# Recognizing a helix and its neighboring loops on a DUF3658 protein

The surface covered in this study is the face of a helix, lined with small and nonpolar side chains. Beside it lies a loop bearing aromatic residues and an arginine, and past its end is a polar turn. It belongs to a DUF3658 domain-containing protein from Pseudomonadota, and its partner is a 94-residue minibinder.

Target sequence: MSSTDALDNFILDAVDSSWQKVAMVVAKAITDQGLEFPKSEDDAEFVASRIRLLVQAGHLEAAGDVSNWRFSEIRRAAISAGAA

Starting binder: NNEEEKGKSEIDEEELKKKIKEFLKNLDEIKSPKELLEKMNKFIDKYLKNYLDDKHFDLLVEFYKLQEDSKQGKEISLEEIKEVIRKLFNKILQ

All structures and binding effects described here are computed, not measured.

At the start, the binder's third helix lays F57, L60, V61 and Y64 along the target helix, between A23 and T31. Binder D54 forms a salt bridge with target R70, while binder E68 and D69 face target D32 and Q33. Each variant is made from the running best and compared with it.

## K49→D/F57→V

K49→D/F57→V ranks far below the starting design. Binder F57 originally rests against target A23, V26, A27, I30 and W69, whereas K49 only grazes the target. Valine is probably too small to cover that nonpolar patch, but the variant cannot be placed reliably on the target, so its contacts are unknown.

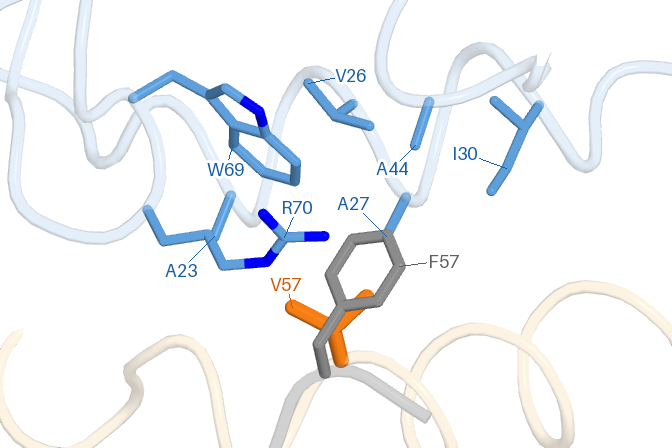
F57→V near target A23, V26, A27, I30 and W69, with the old side chain gray, the new one orange and target residues blue. Each close-up shows one of several predicted models, with close polar atoms joined by dashes; the text goes by what most predictions agree on, which may be fewer bonds.

## E4→N/L52→V

With E4→N/L52→V, predicted binding is improved, and this variant becomes the running best. Binder position 4 has no lasting contact in either form. L52 only brushes target K21, but V52 settles against target M24, which binder Y64 now reaches too. Better enclosure of the methionine is a plausible explanation.

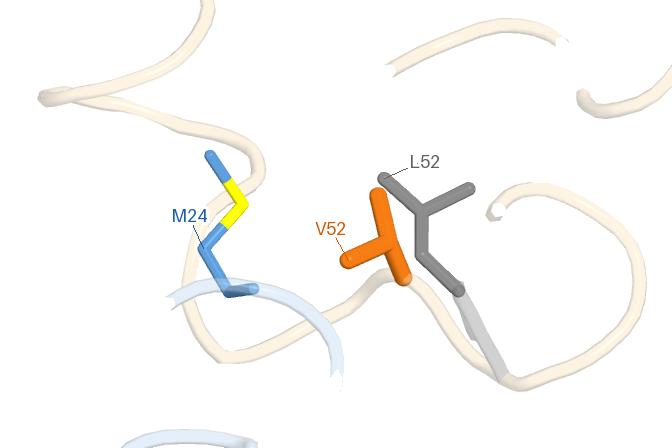
L52→V beside target M24.

## F57→W/K65→R

F57→W/K65→R is predicted to destabilize the complex. The binder's tryptophan hydrogen-bonds to the backbone of target A23 and reaches A44, but loses V26. Arginine lies against target T31, as lysine does. The larger ring may fit less well despite its added bond.

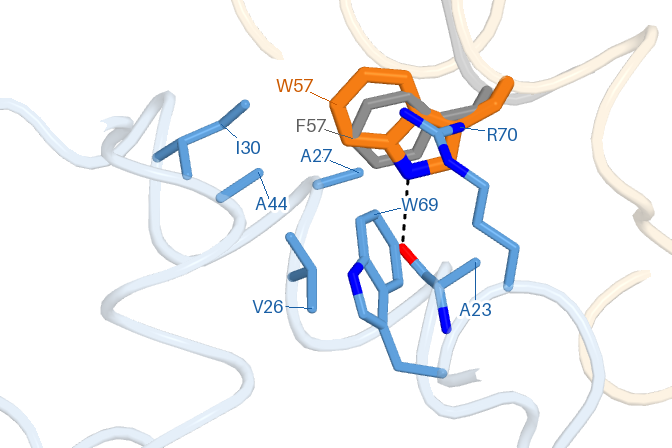
F57→W among target A23, V26, A27, I30, A44 and W69.

## F57→W/K65→L

F57→W/K65→L also ranks lower. This time binder W57 keeps all of phenylalanine's partners and again bonds to target A23, while L65 still meets target T31. Binder V61, however, loses target I30. Two different companions give the same result, which casts suspicion on tryptophan without isolating it.

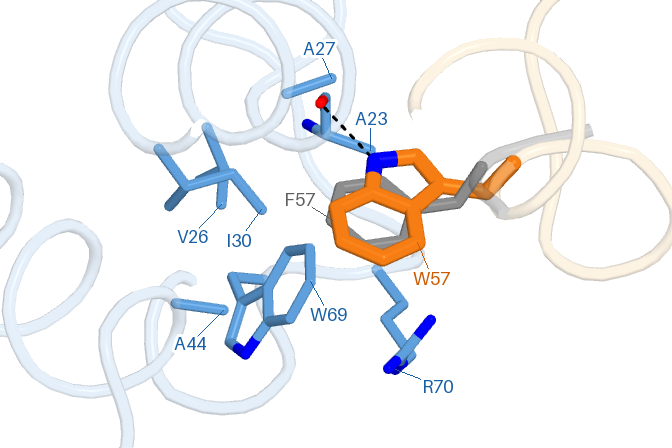
F57→W with target A23, V26, A27, I30 and W69.

## N50→P/V52→L

Predicted binding is reduced by N50→P/V52→L. Binder position 50 stays marginal, and the restored leucine touches target M24, but binder Y64 loses M24 and V61 loses target I30. Valine may therefore help by letting the neighboring helix seat well, although proline could itself distort the loop.

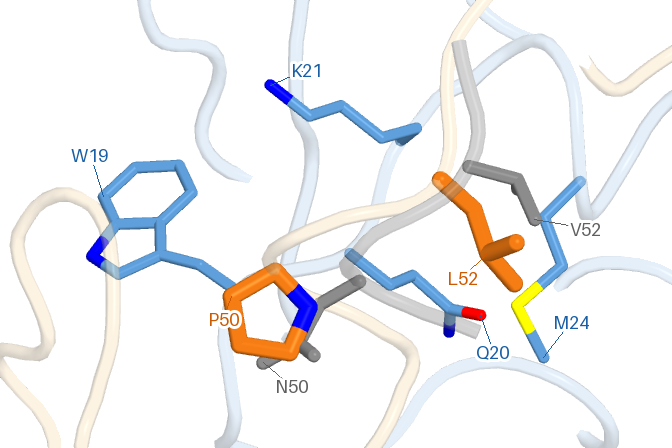
V52→L and N50→P near target W19, Q20, K21 and M24.

## F57→W/Y64→Q

F57→W/Y64→Q ranks far lower. Binder Y64 spans target M24, A27, K28 and T31, of which glutamine retains only T31. W57 still occupies the nonpolar patch, and binder V61 again loses target I30. Disturbing both aromatic positions together may explain the size of the drop.

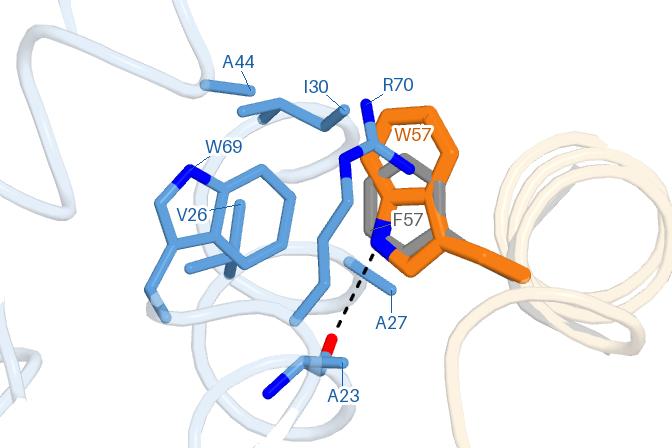
F57→W facing target A23, V26, A27, I30, A44 and W69.

## E68→T/Q72→T

E68→T/Q72→T leaves predicted binding essentially unchanged, and is not carried forward. Binder T68 removes a negative charge close to target D32 and hydrogen-bonds to the backbone of target T31. T72 touches target Q33, as glutamine does. These apparently favorable changes bring no clear gain.

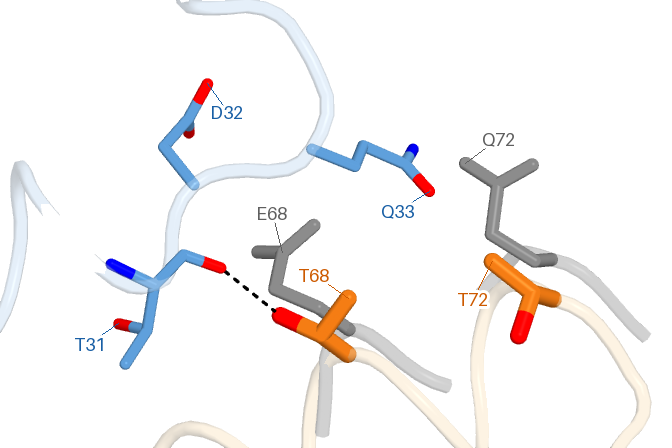
E68→T and Q72→T beside target T31, D32 and Q33.

## K49→F/F57→V

For K49→F/F57→V, predicted binding is sharply reduced. In the running best, binder K49 leans on target Q20 and F57 fills the nonpolar patch; the variant has no dependable bound arrangement. An aromatic ring at 49 does not appear to compensate for removing the one at 57.

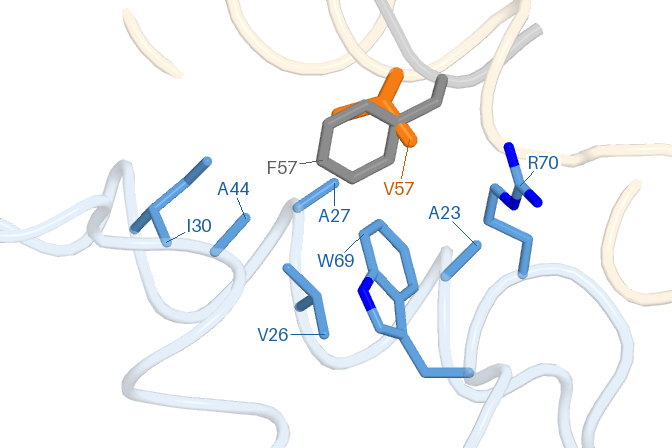
F57→V near target A23, V26, A27, I30 and W69.

## E68→S/Q72→N

E68→S/Q72→N is predicted to stabilize the complex and becomes the running best. Binder S68 removes the like charge near target D32 and hydrogen-bonds to the backbones of target T31 and Q33, as well as to the Q33 side chain. N72 adds its own bond to Q33, and elsewhere binder K49 bonds to target S18. The threonine pair also removes the charge, so the richer hydrogen bonding is the likelier source of the gain.

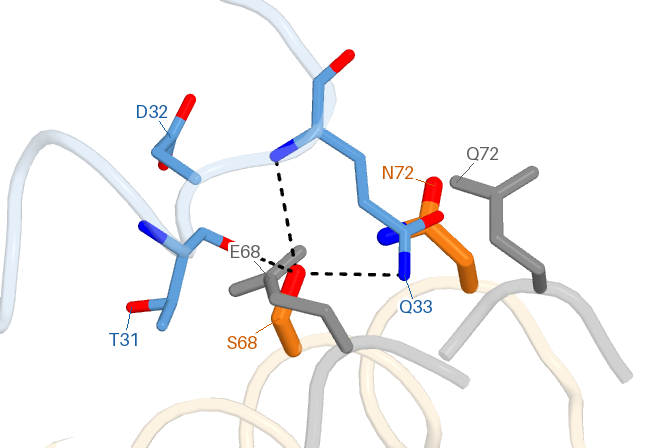
E68→S and Q72→N beside target T31, D32 and Q33.

## N50→E/Y64→Q

The N50→E/Y64→Q variant ranks lower. Binder E50 makes firmer contact with target W19 than asparagine does, while Q64 keeps target A27, K28 and T31 but loses M24. Reduced cover of the methionine may contribute, as may the new charge in the loop.

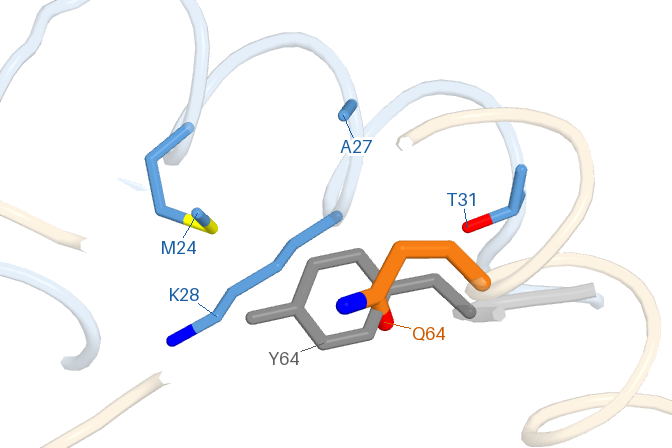
Y64→Q along target M24, A27, K28 and T31.

## F57→Y/N72→D

With F57→Y/N72→D, predicted binding is reduced. The binder's tyrosine gains target R70 but gives up I30, perhaps shifting to accommodate its hydroxyl. D72 lacks asparagine's amide donor and loses the hydrogen bond to target Q33, and the bond from binder K49 to target S18 also disappears. Either substitution could be responsible.

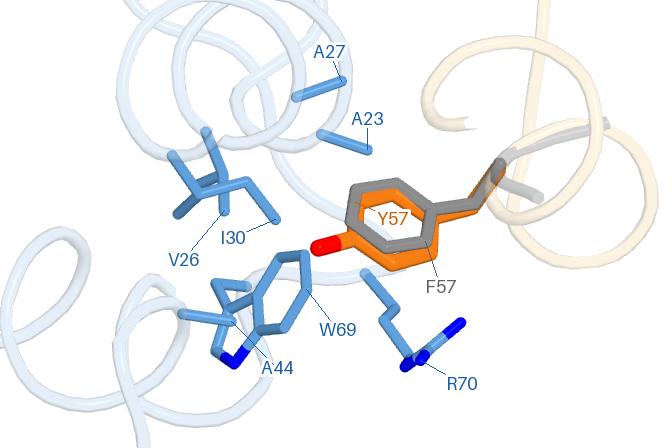
F57→Y among target A23, V26, A27, I30, W69 and R70.

## I44→E/D69→M

I44→E/D69→M is predicted to destabilize the complex. Binder position 44, in the second helix, still meets target M24, but now brings a charge to a nonpolar neighbor, and binder L60 and Y64 both lose M24. Binder M69 also forfeits aspartate's hydrogen bond to target Q33. Both substitutions seem poorly matched to their surroundings.

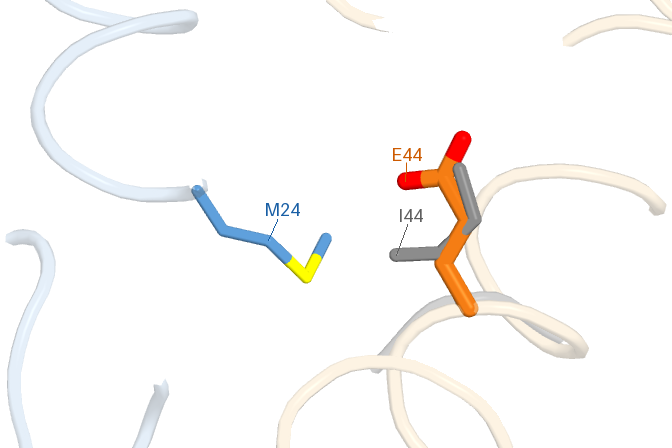
I44→E beside target M24.

## D54→M/Y64→G

Predicted binding is about the same with D54→M/Y64→G, and the running best stays. Binder M54 trades the salt bridge with target R70 for side-chain contact with target W69 and R70. G64 gives up nearly everything tyrosine touches, and binder D45 comes close to the like-charged target D16. The contacts do not explain this tolerance. A gain at 54 may offset a loss at 64, or tyrosine may matter less than its footprint suggests.

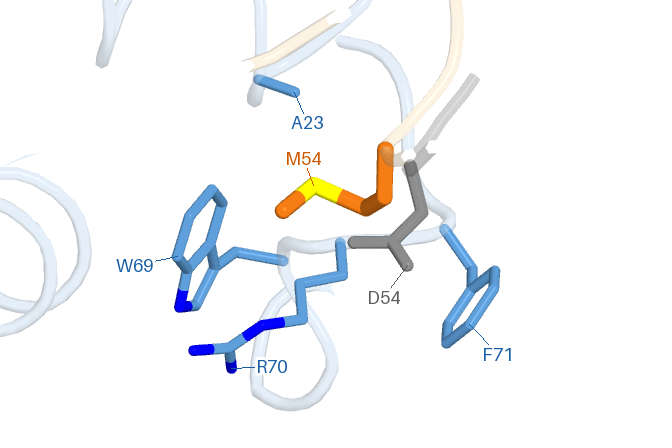
D54→M near target W69, R70 and F71.

## K8→E/F57→M

K8→E/F57→M ranks far lower. Reversing the charge at binder position 8 removes a salt bridge with target E73. M57 keeps most of the nonpolar patch but misses target I30, and binder D54 loses target F71. A flexible chain may be a poor replacement for a flat ring, though the lost ion pair could matter as well.

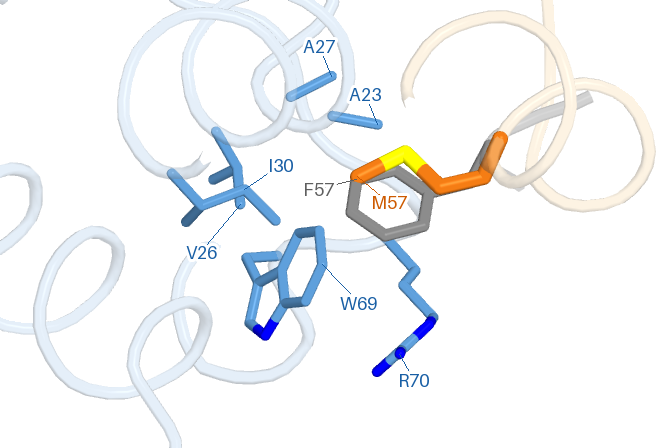
F57→M among target A23, V26, A27, I30 and W69.

## D54→G/K74→Q

D54→G/K74→Q improves predicted binding and takes over as the running best. Binder G54 replaces the salt bridge with a backbone-to-backbone hydrogen bond to target R70. Binder D53 now meets target K21 and F71, and F57 reaches target A44, although the K49 bond to target S18 and the S68 bond to the target Q33 backbone are lost. Position 74 makes no lasting contact in either form, so the likely explanation is that glycine lets the loop approach more closely.

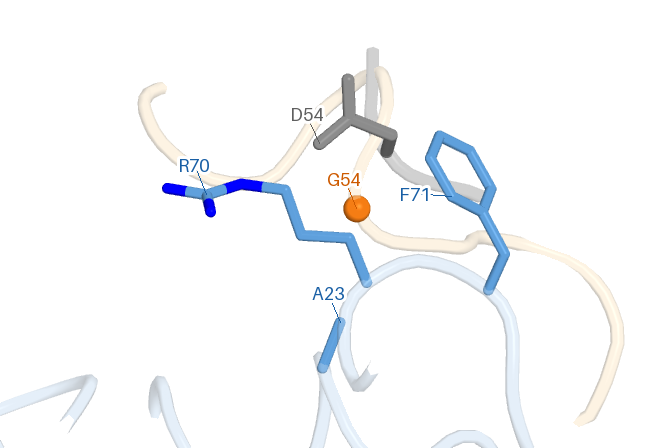
D54→G near target A23, R70 and F71.

## K49→I/F57→V

K49→I/F57→V is predicted to destabilize the complex greatly. Binder V57 touches only target A23, leaving the rest of the patch. I49 keeps target M24 but loses Q20 and the backbone bond to K21. Contacts made by binder I44, D53 and D69 also vanish, suggesting that the interface loosens broadly.

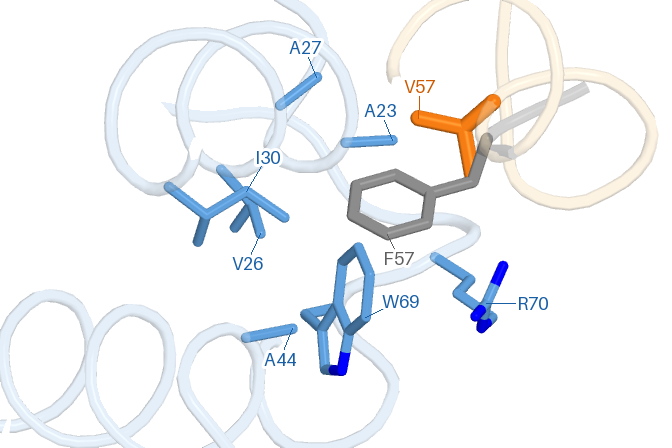
F57→V facing target A23, V26, A27, I30, A44 and W69.

## L60→M/V61→K

L60→M/V61→K ranks level with the running best and is not adopted. Binder M60 retains target M24, while K61 keeps target I30 and exchanges A27 for T31. Binder I44 loses target M24 and F57 loses target A44, without evident cost. Lysine's hydrocarbon stem may supply enough nonpolar surface here.

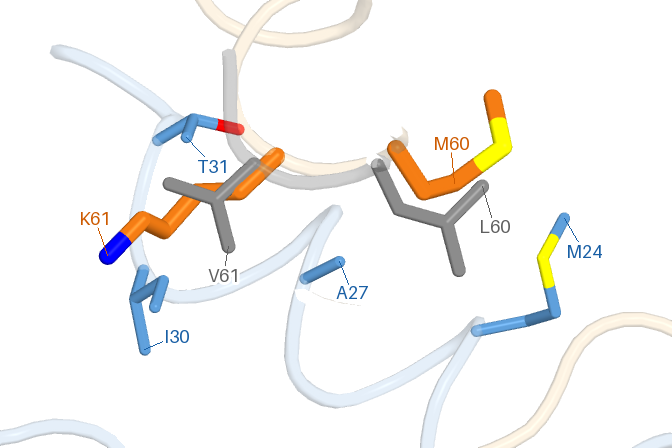
V61→K and L60→M along target M24, A27, I30 and T31.

## What this target wants from a binder

The overall best design carries E4→N, L52→V, D54→G, E68→S, Q72→N and K74→Q. It ranks far above the start, and its interface is predicted with confidence.

Final binder: NNENEKGKSEIDEEELKKKIKEFLKNLDEIKSPKELLEKMNKFIDKYLKNYVDGKHFDLLVEFYKLQSDSKNGQEISLEEIKEVIRKLFNKILQ

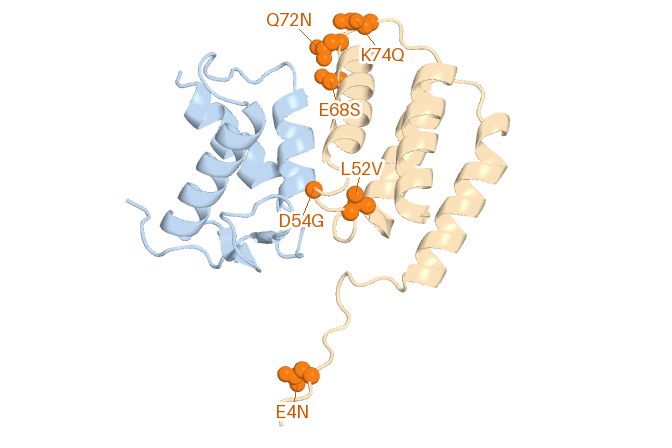
The final complex, with the target pale blue, the binder pale orange and side chains that differ from the start as orange spheres.

The predictions most consistently favor phenylalanine at binder position 57, against target A23, V26, A27, I30, A44 and W69. Every variant with valine, methionine, tyrosine or tryptophan there ranks lower, and those with valine far lower, although each includes a second substitution.

Around target M24 and along its helix, they favor largely nonpolar surfaces from binder I44, L60, V61 and Y64. There is some latitude at 60, 61 and 64, but the variants with glutamate at 44 or glutamine at 64 rank lower. In the binder loop, the favored combination is V52 and G54, with the backbones of K49 and G54 bonding to target K21 and R70. The original salt bridge to R70 appears dispensable.

At the polar turn, the predictions favor short hydrogen-bonding side chains: binder S68 for the target T31 backbone, and S68, D69 and N72 for target Q33. They suggest avoiding substitutions that give up these bonds, place an acid opposite target E73, or change the size or shape of the ring at binder position 57.